# Tuning a helical minibinder against a DUF6876 domain-containing protein

Our target is a DUF6876 domain-containing protein: MTLSKSDLSQFYGTTAYHPWSILFRNMFLTDGAKHVAEEGNAYWLMDAIASHQPDCLKHQMLREIQFWKLERKGNGAVLTCKKDSGHKPTVRQEIEFTDFPLDEIALYVAPIDDRRYVIMLPTEN

Our starting binder has 63 residues: QEDVRAIIAAFSPEELEALKGRVRGQFAPFFEKAAKGEADEEEAYKAMERRFEELLRRLLKFQ

Predicted complex (target, then binder):
């Protein structure tokens, strides 16, 4: 599996909202997010983001948009979620081990409707 | 044991297998390295167990 930064720039919108897990029935991926999950062997990252949603959605700003970032640190990574670029992270999770192929990646989460949310690349917002 | 009953009540067998499959898939590259002598197999198993338990506890919050 091979993921590059240039691949990410190709995604501007999406053709569909893709389910990926019966564990997270209210969560979907755009075309770009699905590409990351498949080519980066990173469905675990989508699972991690989805798993935090009960905590995230207690915050009004995070029901409108969420700014996720994964940054490689040593053999692992740090996953954060912010309400806005100027805020401290509302979520910070250390990832013990990953072979994620990029030094960092940004993902957004936004509502599709009252109950459903989508993970997307920033360029697809 | 109380956690196990809550898990059984909260999840179908299909959902539990999906969780196990996803965690195993996350760690497959780590086990591949261990097979080559490039990583510690025991640490891979321990990390995988911690990840499974972490996800399980978070998924109970959806209930």
């Amino acid at each position: 599996m091979t993921l590059s930064k240039s691949d990410l720039s190709q995604f501007y919108g999406t053709t569909a909202y893709h389910p990926w897990s019966i564990l997270f029935r209210n969560m979907f991926l755009t075309d770009g997010a699905k590409h990351v999950a498949e080519e980066g062997n990173a469905y675990w990252l989508m699972d991690a983001i989805a798993s935090h949603q009960p905590d995230c959605l207690k915050h009004q700003m995070l029901r409108e948009i969420q700014f996720w970032k994964l940054e490689r640190k040593g053999n692992g990574a740090v996953l954060t979620c912010k309400k806005d670029s100027g805020h401290k992270p509302t979520v910070r999770q250390e990832i013990e081990f990953t072979d994620f192929p990029l030094d960092e990646i940004a993902l957004y989460v936004a509502p599709i409707d009252d109950r459903r949310y989508v993970i997307m690349l920033p360029t697809e917002n | 044991q109380e956690d196990v009953r809550a898990i059984i009540a909260a999840f179908s067998p299909e959902e539990l297998e999906a969780l196990k499959g996803r965690v195993r898939g996350q760690f497959a590259p780590f086990f591949e390295k261990a097979a080559k002598g490039e990583a510690d197999e025991e640490e891979a198993y321990k990390a995988m167990e911690r990840r499974f338990e972490e996800l399980l506890r978070r998924l109970l919050k959806f209930q």

Let's begin with the site. A helical stretch of the target carries Trp44, Asp47, Ser51, Pro54 and Asp55. It is flanked by a hydrophobic loop, with Ile22, Leu23 and Phe24, and by a segment bearing Gln93, Glu96, Phe97 and Asp99. The binder meets this surface with its second and third helices.

All the structures and binding effects we discuss are computed predictions, not laboratory measurements. Each round mutates the best design so far, which we call the reference.

## Round 1: R22M

We start in helix 2 with R22M, which is predicted to impair binding. The binder's Arg22 forms a salt bridge with target Asp47, hydrogen-bonds to the backbone of Trp20 and lies against Tyr43. Methionine merely touches Asp47. Elsewhere, binder Glu54 loses its hydrogen bond to target Gln93, while binder Arg58 gains one to Ser51. We can infer that this spot prefers a polar partner for Asp47, and we keep the starting design.

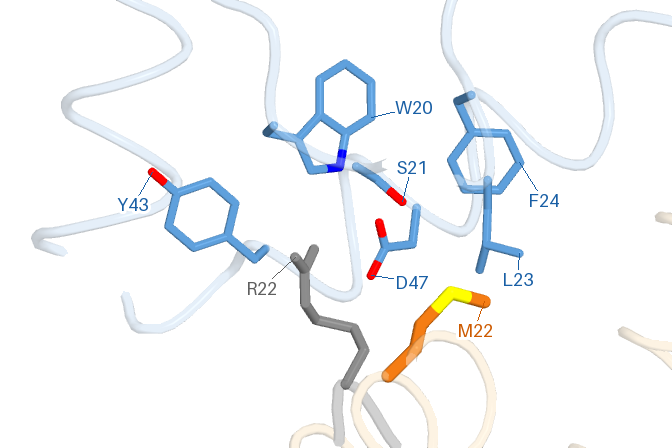
R22M beside target Trp20, Tyr43 and Asp47, with the old side chain in gray, the new one in orange and target residues in blue. Here and below, any dashes link polar atoms that lie close in one sampled model; the text counts only contacts that most of the models share.

## Round 2: A18V

A18V, a turn earlier on that helix, ranks higher than the reference. Alanine and valine both touch Ile22 and Leu23 in the target's loop, so the partners stay the same. The larger, branched valine probably fits that greasy surface more snugly, although binder Arg22 loses some packing against target Asp47. We carry Val18 forward.

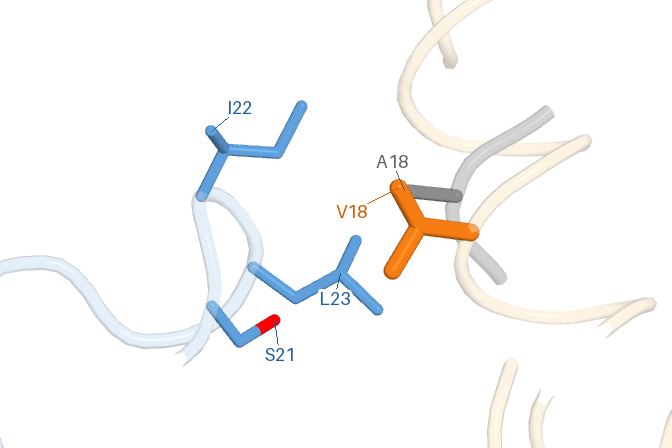
A18V beside target Ser21, Ile22 and Leu23.

## Round 3: K61R

With K61R, near the end of helix 3, predicted binding is reduced. Either side chain rests against target Pro54 and forms a salt bridge with Asp55. Arginine, however, also brings its positive charge close to the target's Lys58, and that repulsion may be the cost. The binder keeps Lys61.

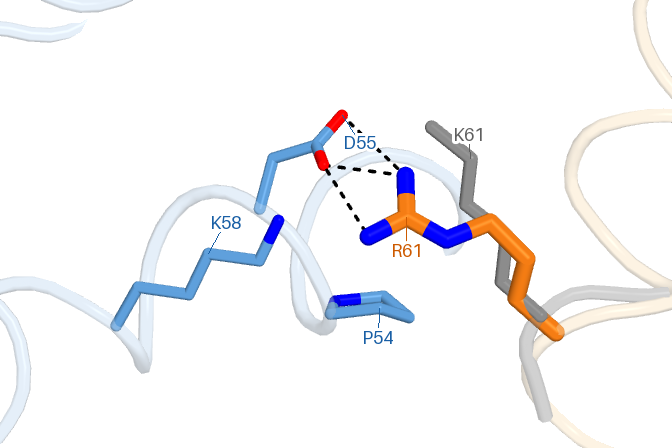
K61R with target Pro54, Asp55 and Lys58.

## Round 4: L55F

Next comes L55F in helix 3, and it scores below the reference. The binder's Leu55 only grazes target Ser51, whereas phenylalanine presses against Phe24, Asp47 and Ser51. Why doesn't more contact help? Binder Glu54 again loses its hydrogen bond to target Gln93 as binder Arg58 gains one to Ser51, so perhaps the ring nudges the helix out of place. Leucine stays.

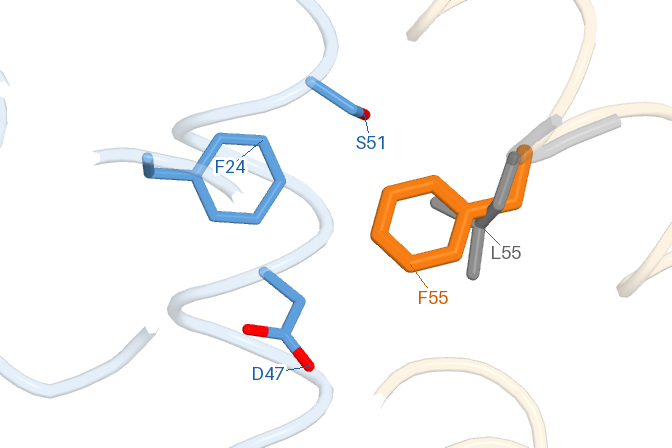
L55F with target Phe24, Asp47 and Ser51.

## Round 5: A47M

A47M, earlier in helix 3, is predicted to improve binding greatly. Like alanine, methionine contacts target Glu96, but its long, flexible chain could cover more of the glutamate's nonpolar stem. Over on helix 2, binder Gln26 gains a hydrogen bond to the backbone of target Phe97, and binder Arg22 settles back against Asp47. The benefit may therefore involve the seating of both helices. Met47 joins Val18 in the reference.

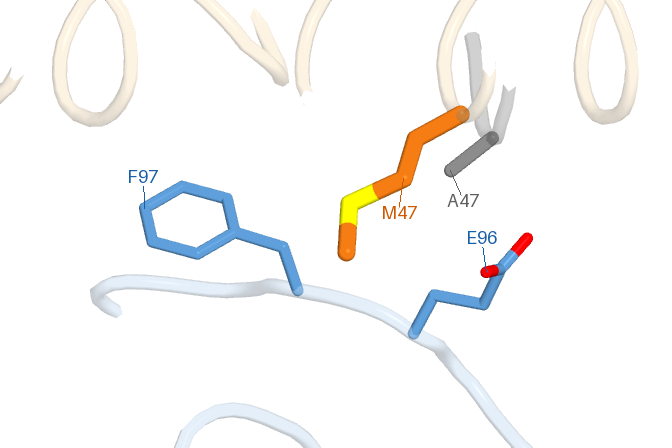
A47M next to target Glu96 and Phe97.

## Round 6: E15T

E15T, early in helix 2, ranks far lower. The binder's Glu15 lies along target Ile22 and Leu23, while threonine touches and hydrogen-bonds to Asp47, with the whole binder docked another way. That new bond belongs to a different arrangement, so we can't count it as an addition to the old interface. A short, beta-branched side chain may serve poorly beside the loop, and we leave this mutation behind.

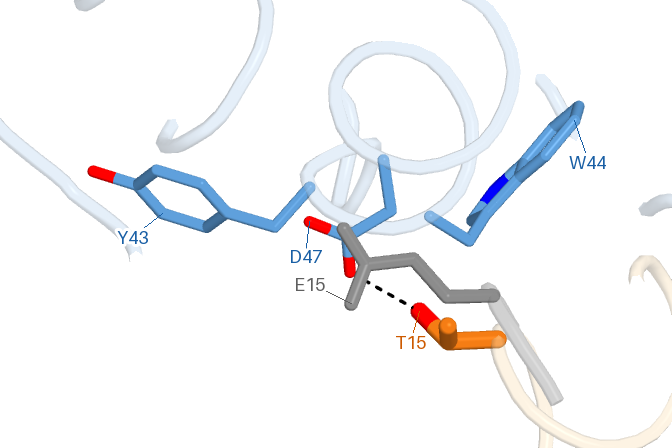
E15T with target Tyr43, Trp44 and Asp47, the old binder superimposed on the new pose.

## Round 7: F30L

Predicted binding is improved by F30L, farther along helix 2. Both the old ring and the new leucine lean on target Phe97, so the contacts alone don't explain the gain. Leucine is smaller and well suited to helices, and it may simply fit more comfortably. Leu30 becomes part of the reference.

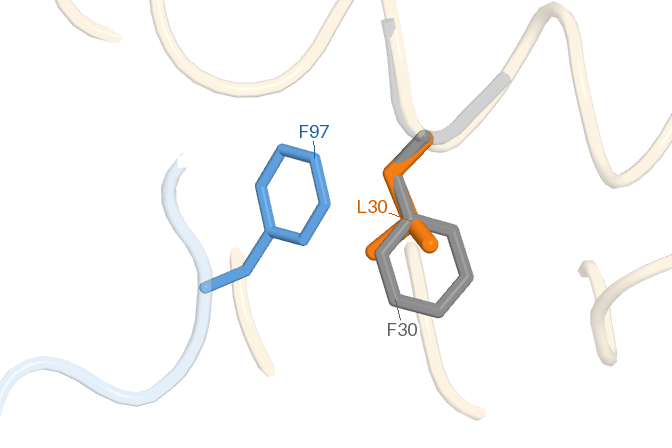
F30L beside target Phe97.

## Round 8: R22L+L55I+K61L

The combination R22L+L55I+K61L scores far below the reference. On helix 2, Leu22 touches target Tyr43, Trp44 and Asp47, but gives up the salt bridge to Asp47 and the hydrogen bond to Trp20. On helix 3, Ile55 sits against target Ser51, and Leu61 keeps Pro54 while losing the salt bridge to Asp55. Stripping polar partners from these aspartates is a plausible cause, though we can't divide the blame. None is kept.

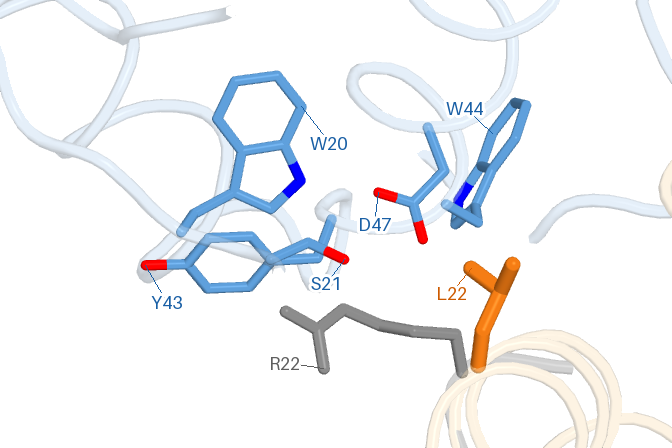
R22L among target Trp20, Tyr43, Trp44 and Asp47.

## Round 9: M47L+M48F+F62W

M47L+M48F+F62W, all in helix 3, is predicted to impair binding severely. Binder Leu47 still meets target Glu96, and position 48 has no lasting contact with the target before or after. Trp62 keeps target Phe24 and Pro54, but trades Ser51 for Asn26, Met27 and Gln53. Meanwhile, target Leu23 loses binder Val18 and picks up Phe11. The packing around the loop seems to shift, but any of the mutations could contribute. The reference stands.

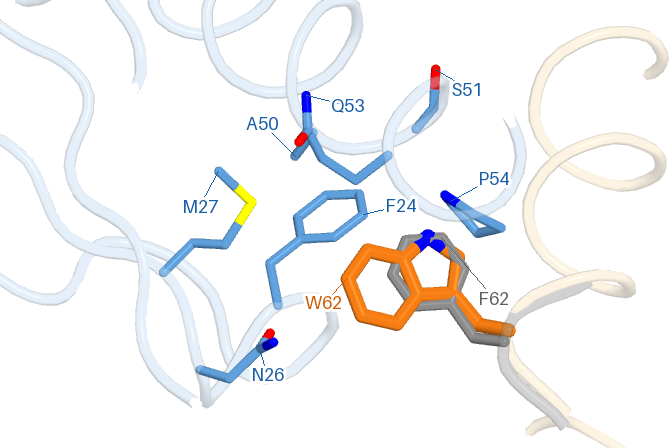
F62W with target Phe24, Asn26, Met27, Ser51, Gln53 and Pro54.

## Round 10: R22W+Q26L+R51I

R22W+Q26L+R51I ranks far lower than the reference. Before the change, binder Arg22 bonds to target Asp47 and Trp20, Gln26 touches Trp44 and bonds to the Phe97 backbone, and Arg51, on helix 3, skims the surface around Trp44. Afterward, the binder can't be placed reliably, so we have no new contacts to interpret. Making all these polar residues hydrophobic may remove bonds that orient it. We discard the set.

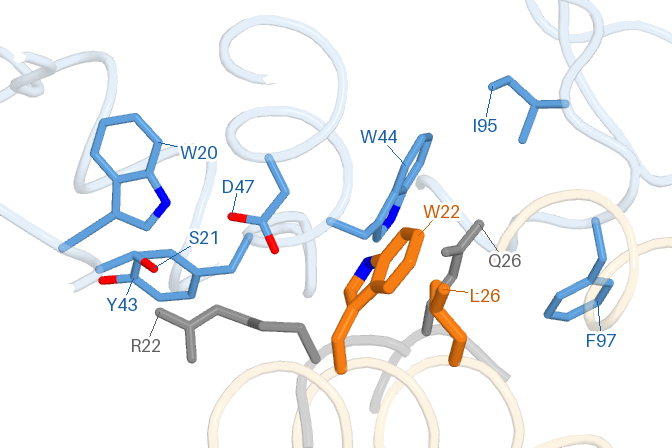
R22W and Q26L overlaid on the earlier design's pose, near target Trp20, Trp44, Asp47 and Phe97.

## Round 11: A35E

With A35E, predicted binding is essentially unchanged. This helix 2 position makes no consistent contact with the target as either alanine or glutamate, which probably explains why the added charge matters so little. We stay with Ala35.

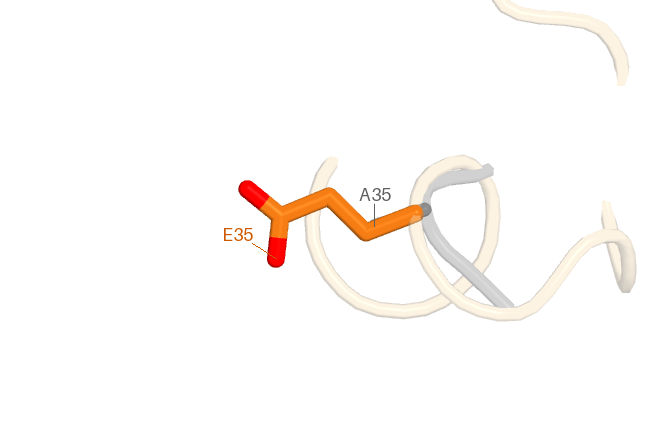
A35E, with no target residue near enough to show.

## Round 12: F62W

Now we see F62W alone, and it scores below the reference. The binder's Phe62 nestles against target Phe24, Ser51 and Pro54. Tryptophan again leaves Ser51, reaching Asn26 and Gln53, and binder Glu15 gains a salt bridge to target Arg25. The larger ring appears to suit this spot less well. Since the drop is smaller than in round 9, the other mutations there probably added to the damage. Phe62 remains.

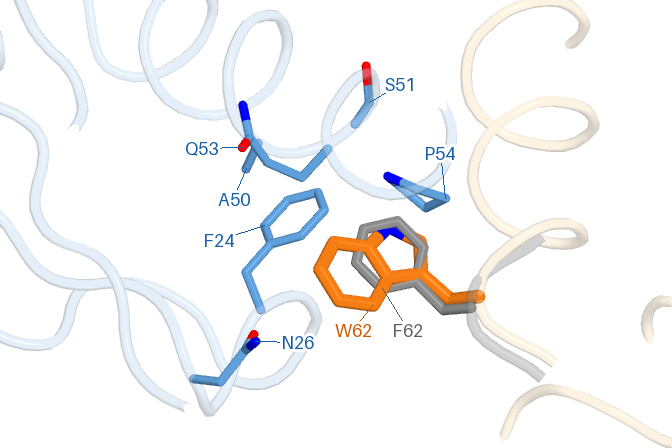
F62W with target Phe24, Asn26, Ser51, Gln53 and Pro54.

## Round 13: E14D+E15Y+R50K

For E14D+E15Y+R50K, predicted binding is sharply reduced. On helix 2, both Asp14 and Tyr15 lose the contact that the glutamates make with target Ile22, though Tyr15 retains Leu23. On helix 3, Lys50 preserves the salt bridge to target Glu96. Binder Leu59 also lets go of Leu23, and the hydrogen bond from binder Glu54 to Gln93 gives way to one from binder Arg58 to Ser51. A looser hold on the loop may be responsible, but no single mutation is isolated. We keep none.

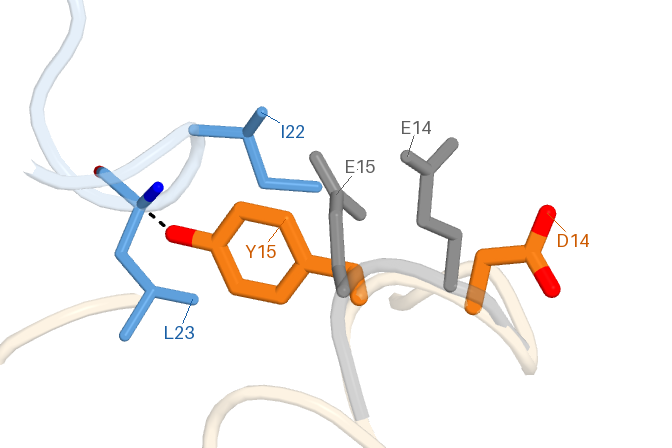
E15Y and E14D beside target Ile22 and Leu23.

## Round 14: A9G

A9G, in helix 1, ranks about level with the reference. Neither residue engages the target in a sustained way. Binder Lys61 picks up some packing against target Asp55, with no evident benefit, so we retain alanine.

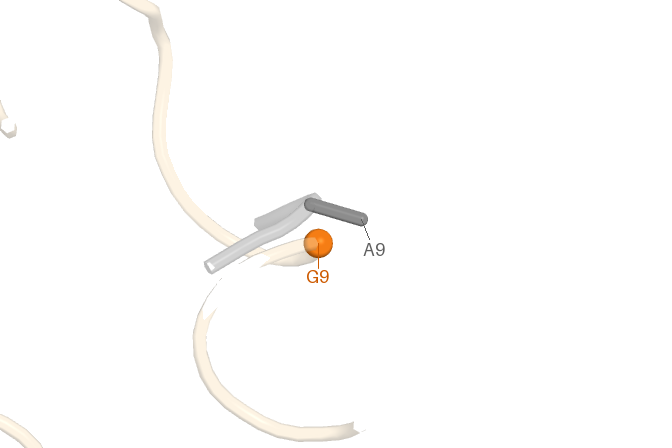
A9G, with no target residue close enough to appear.

## Round 15: E15Q+R22S+L59A

E15Q+R22S+L59A scores above the reference. On helix 2, Gln15 preserves the contacts with target Ile22 and Leu23, and Ser22 replaces arginine's network with a hydrogen bond to Asp47. On helix 3, Ala59 only brushes target Phe24, where leucine meets both Leu23 and Phe24.

Elsewhere, binder Phe11 reaches target Leu23, the backbone of binder Gly25 hydrogen-bonds to Asn41, and binder Phe62 adds Ala50. Smaller side chains may let the binder settle closer while still giving Asp47 a polar partner. The credit belongs to the set, and we carry all three forward.

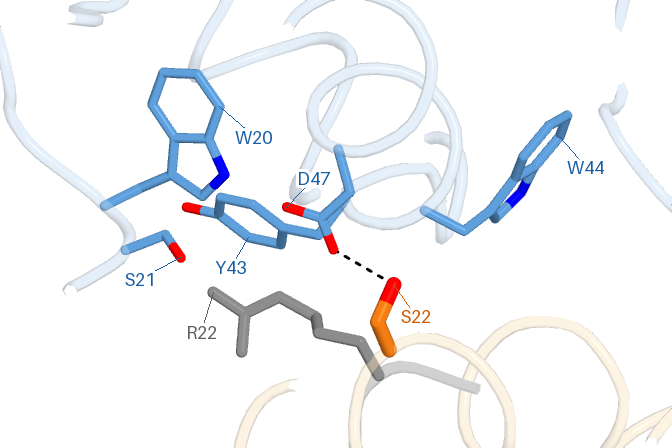
R22S with target Trp20, Tyr43, Trp44 and Asp47.

## Round 16: P29Q+R50L+R58L

P29Q+R50L+R58L is predicted to impair binding heavily. On helix 2, Gln29 gains a hydrogen bond to target Asp99 but loses proline's contact with Phe97. On helix 3, Leu50 abandons the salt bridge to target Glu96, while Leu58 stays against Ser51 and His52 without arginine's bonds to His52 and Asp55. Binder Gln15 and Val18 also slip off target Ile22 and Leu23, respectively. The lost charge pairs are likely contributors, though we can't separate the effects. The reference holds.

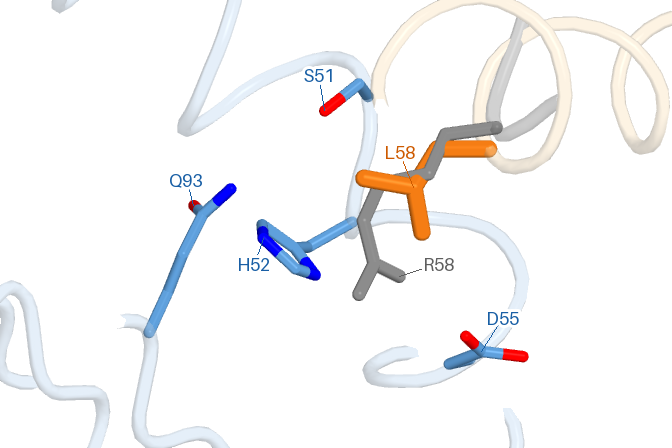
R58L with target Ser51, His52, Asp55 and Gln93.

## What this target wants

Our best design comes from round 15. It carries E15Q+A18V+R22S+F30L+A47M+L59A, ranks far higher than the start and has a confidently predicted interface.

Here is its sequence: QEDVRAIIAAFSPEQLEVLKGSVRGQFAPLFEKAAKGEADEEEAYKMMERRFEELLRRALKFQ

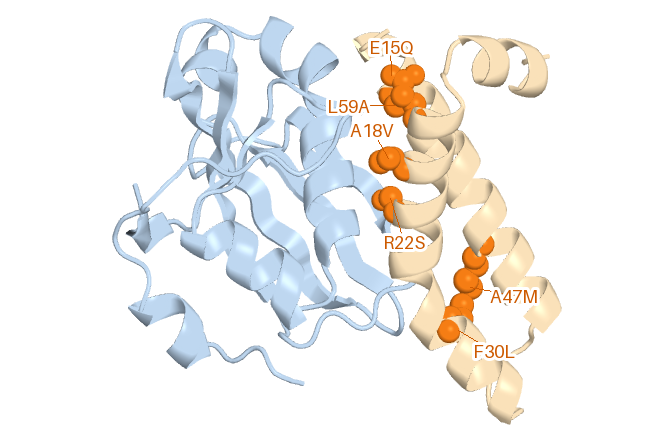
The final complex, with the target in pale blue, the binder in pale orange and side chains that differ from the start as orange spheres.

So what do the predictions favor? At the target's Ile22 and Leu23, they favor nonpolar cover from binder Phe11, Val18 and Leu19, alongside a long, unbranched glutamine or glutamate at position 15. Around target Phe97, the binder offers Phe27, Pro29 and Leu30, with Gln26 bonding to the backbone. Beside target Glu96, methionine at binder position 47 gives the largest predicted gain from a single mutation. Between target Phe24 and Pro54, phenylalanine is preferred to tryptophan at binder position 62.

The favored designs also give the target's polar groups partners. Binder Ser22 bonds to Asp47, Arg50 to Glu96, Glu54 to Gln93, and Arg58 and Lys61 to Asp55. Much of that evidence comes from combined mutations, as does the case for small residues at binder positions 22 and 59.

The changes tried away from the interface, at binder positions 9 and 35, make little difference. What the predictions warn against is threonine at 15, arginine at 61, added aromatic bulk at 55 or 62, and hydrophobic replacements for the residues that pair with the target's acidic side chains.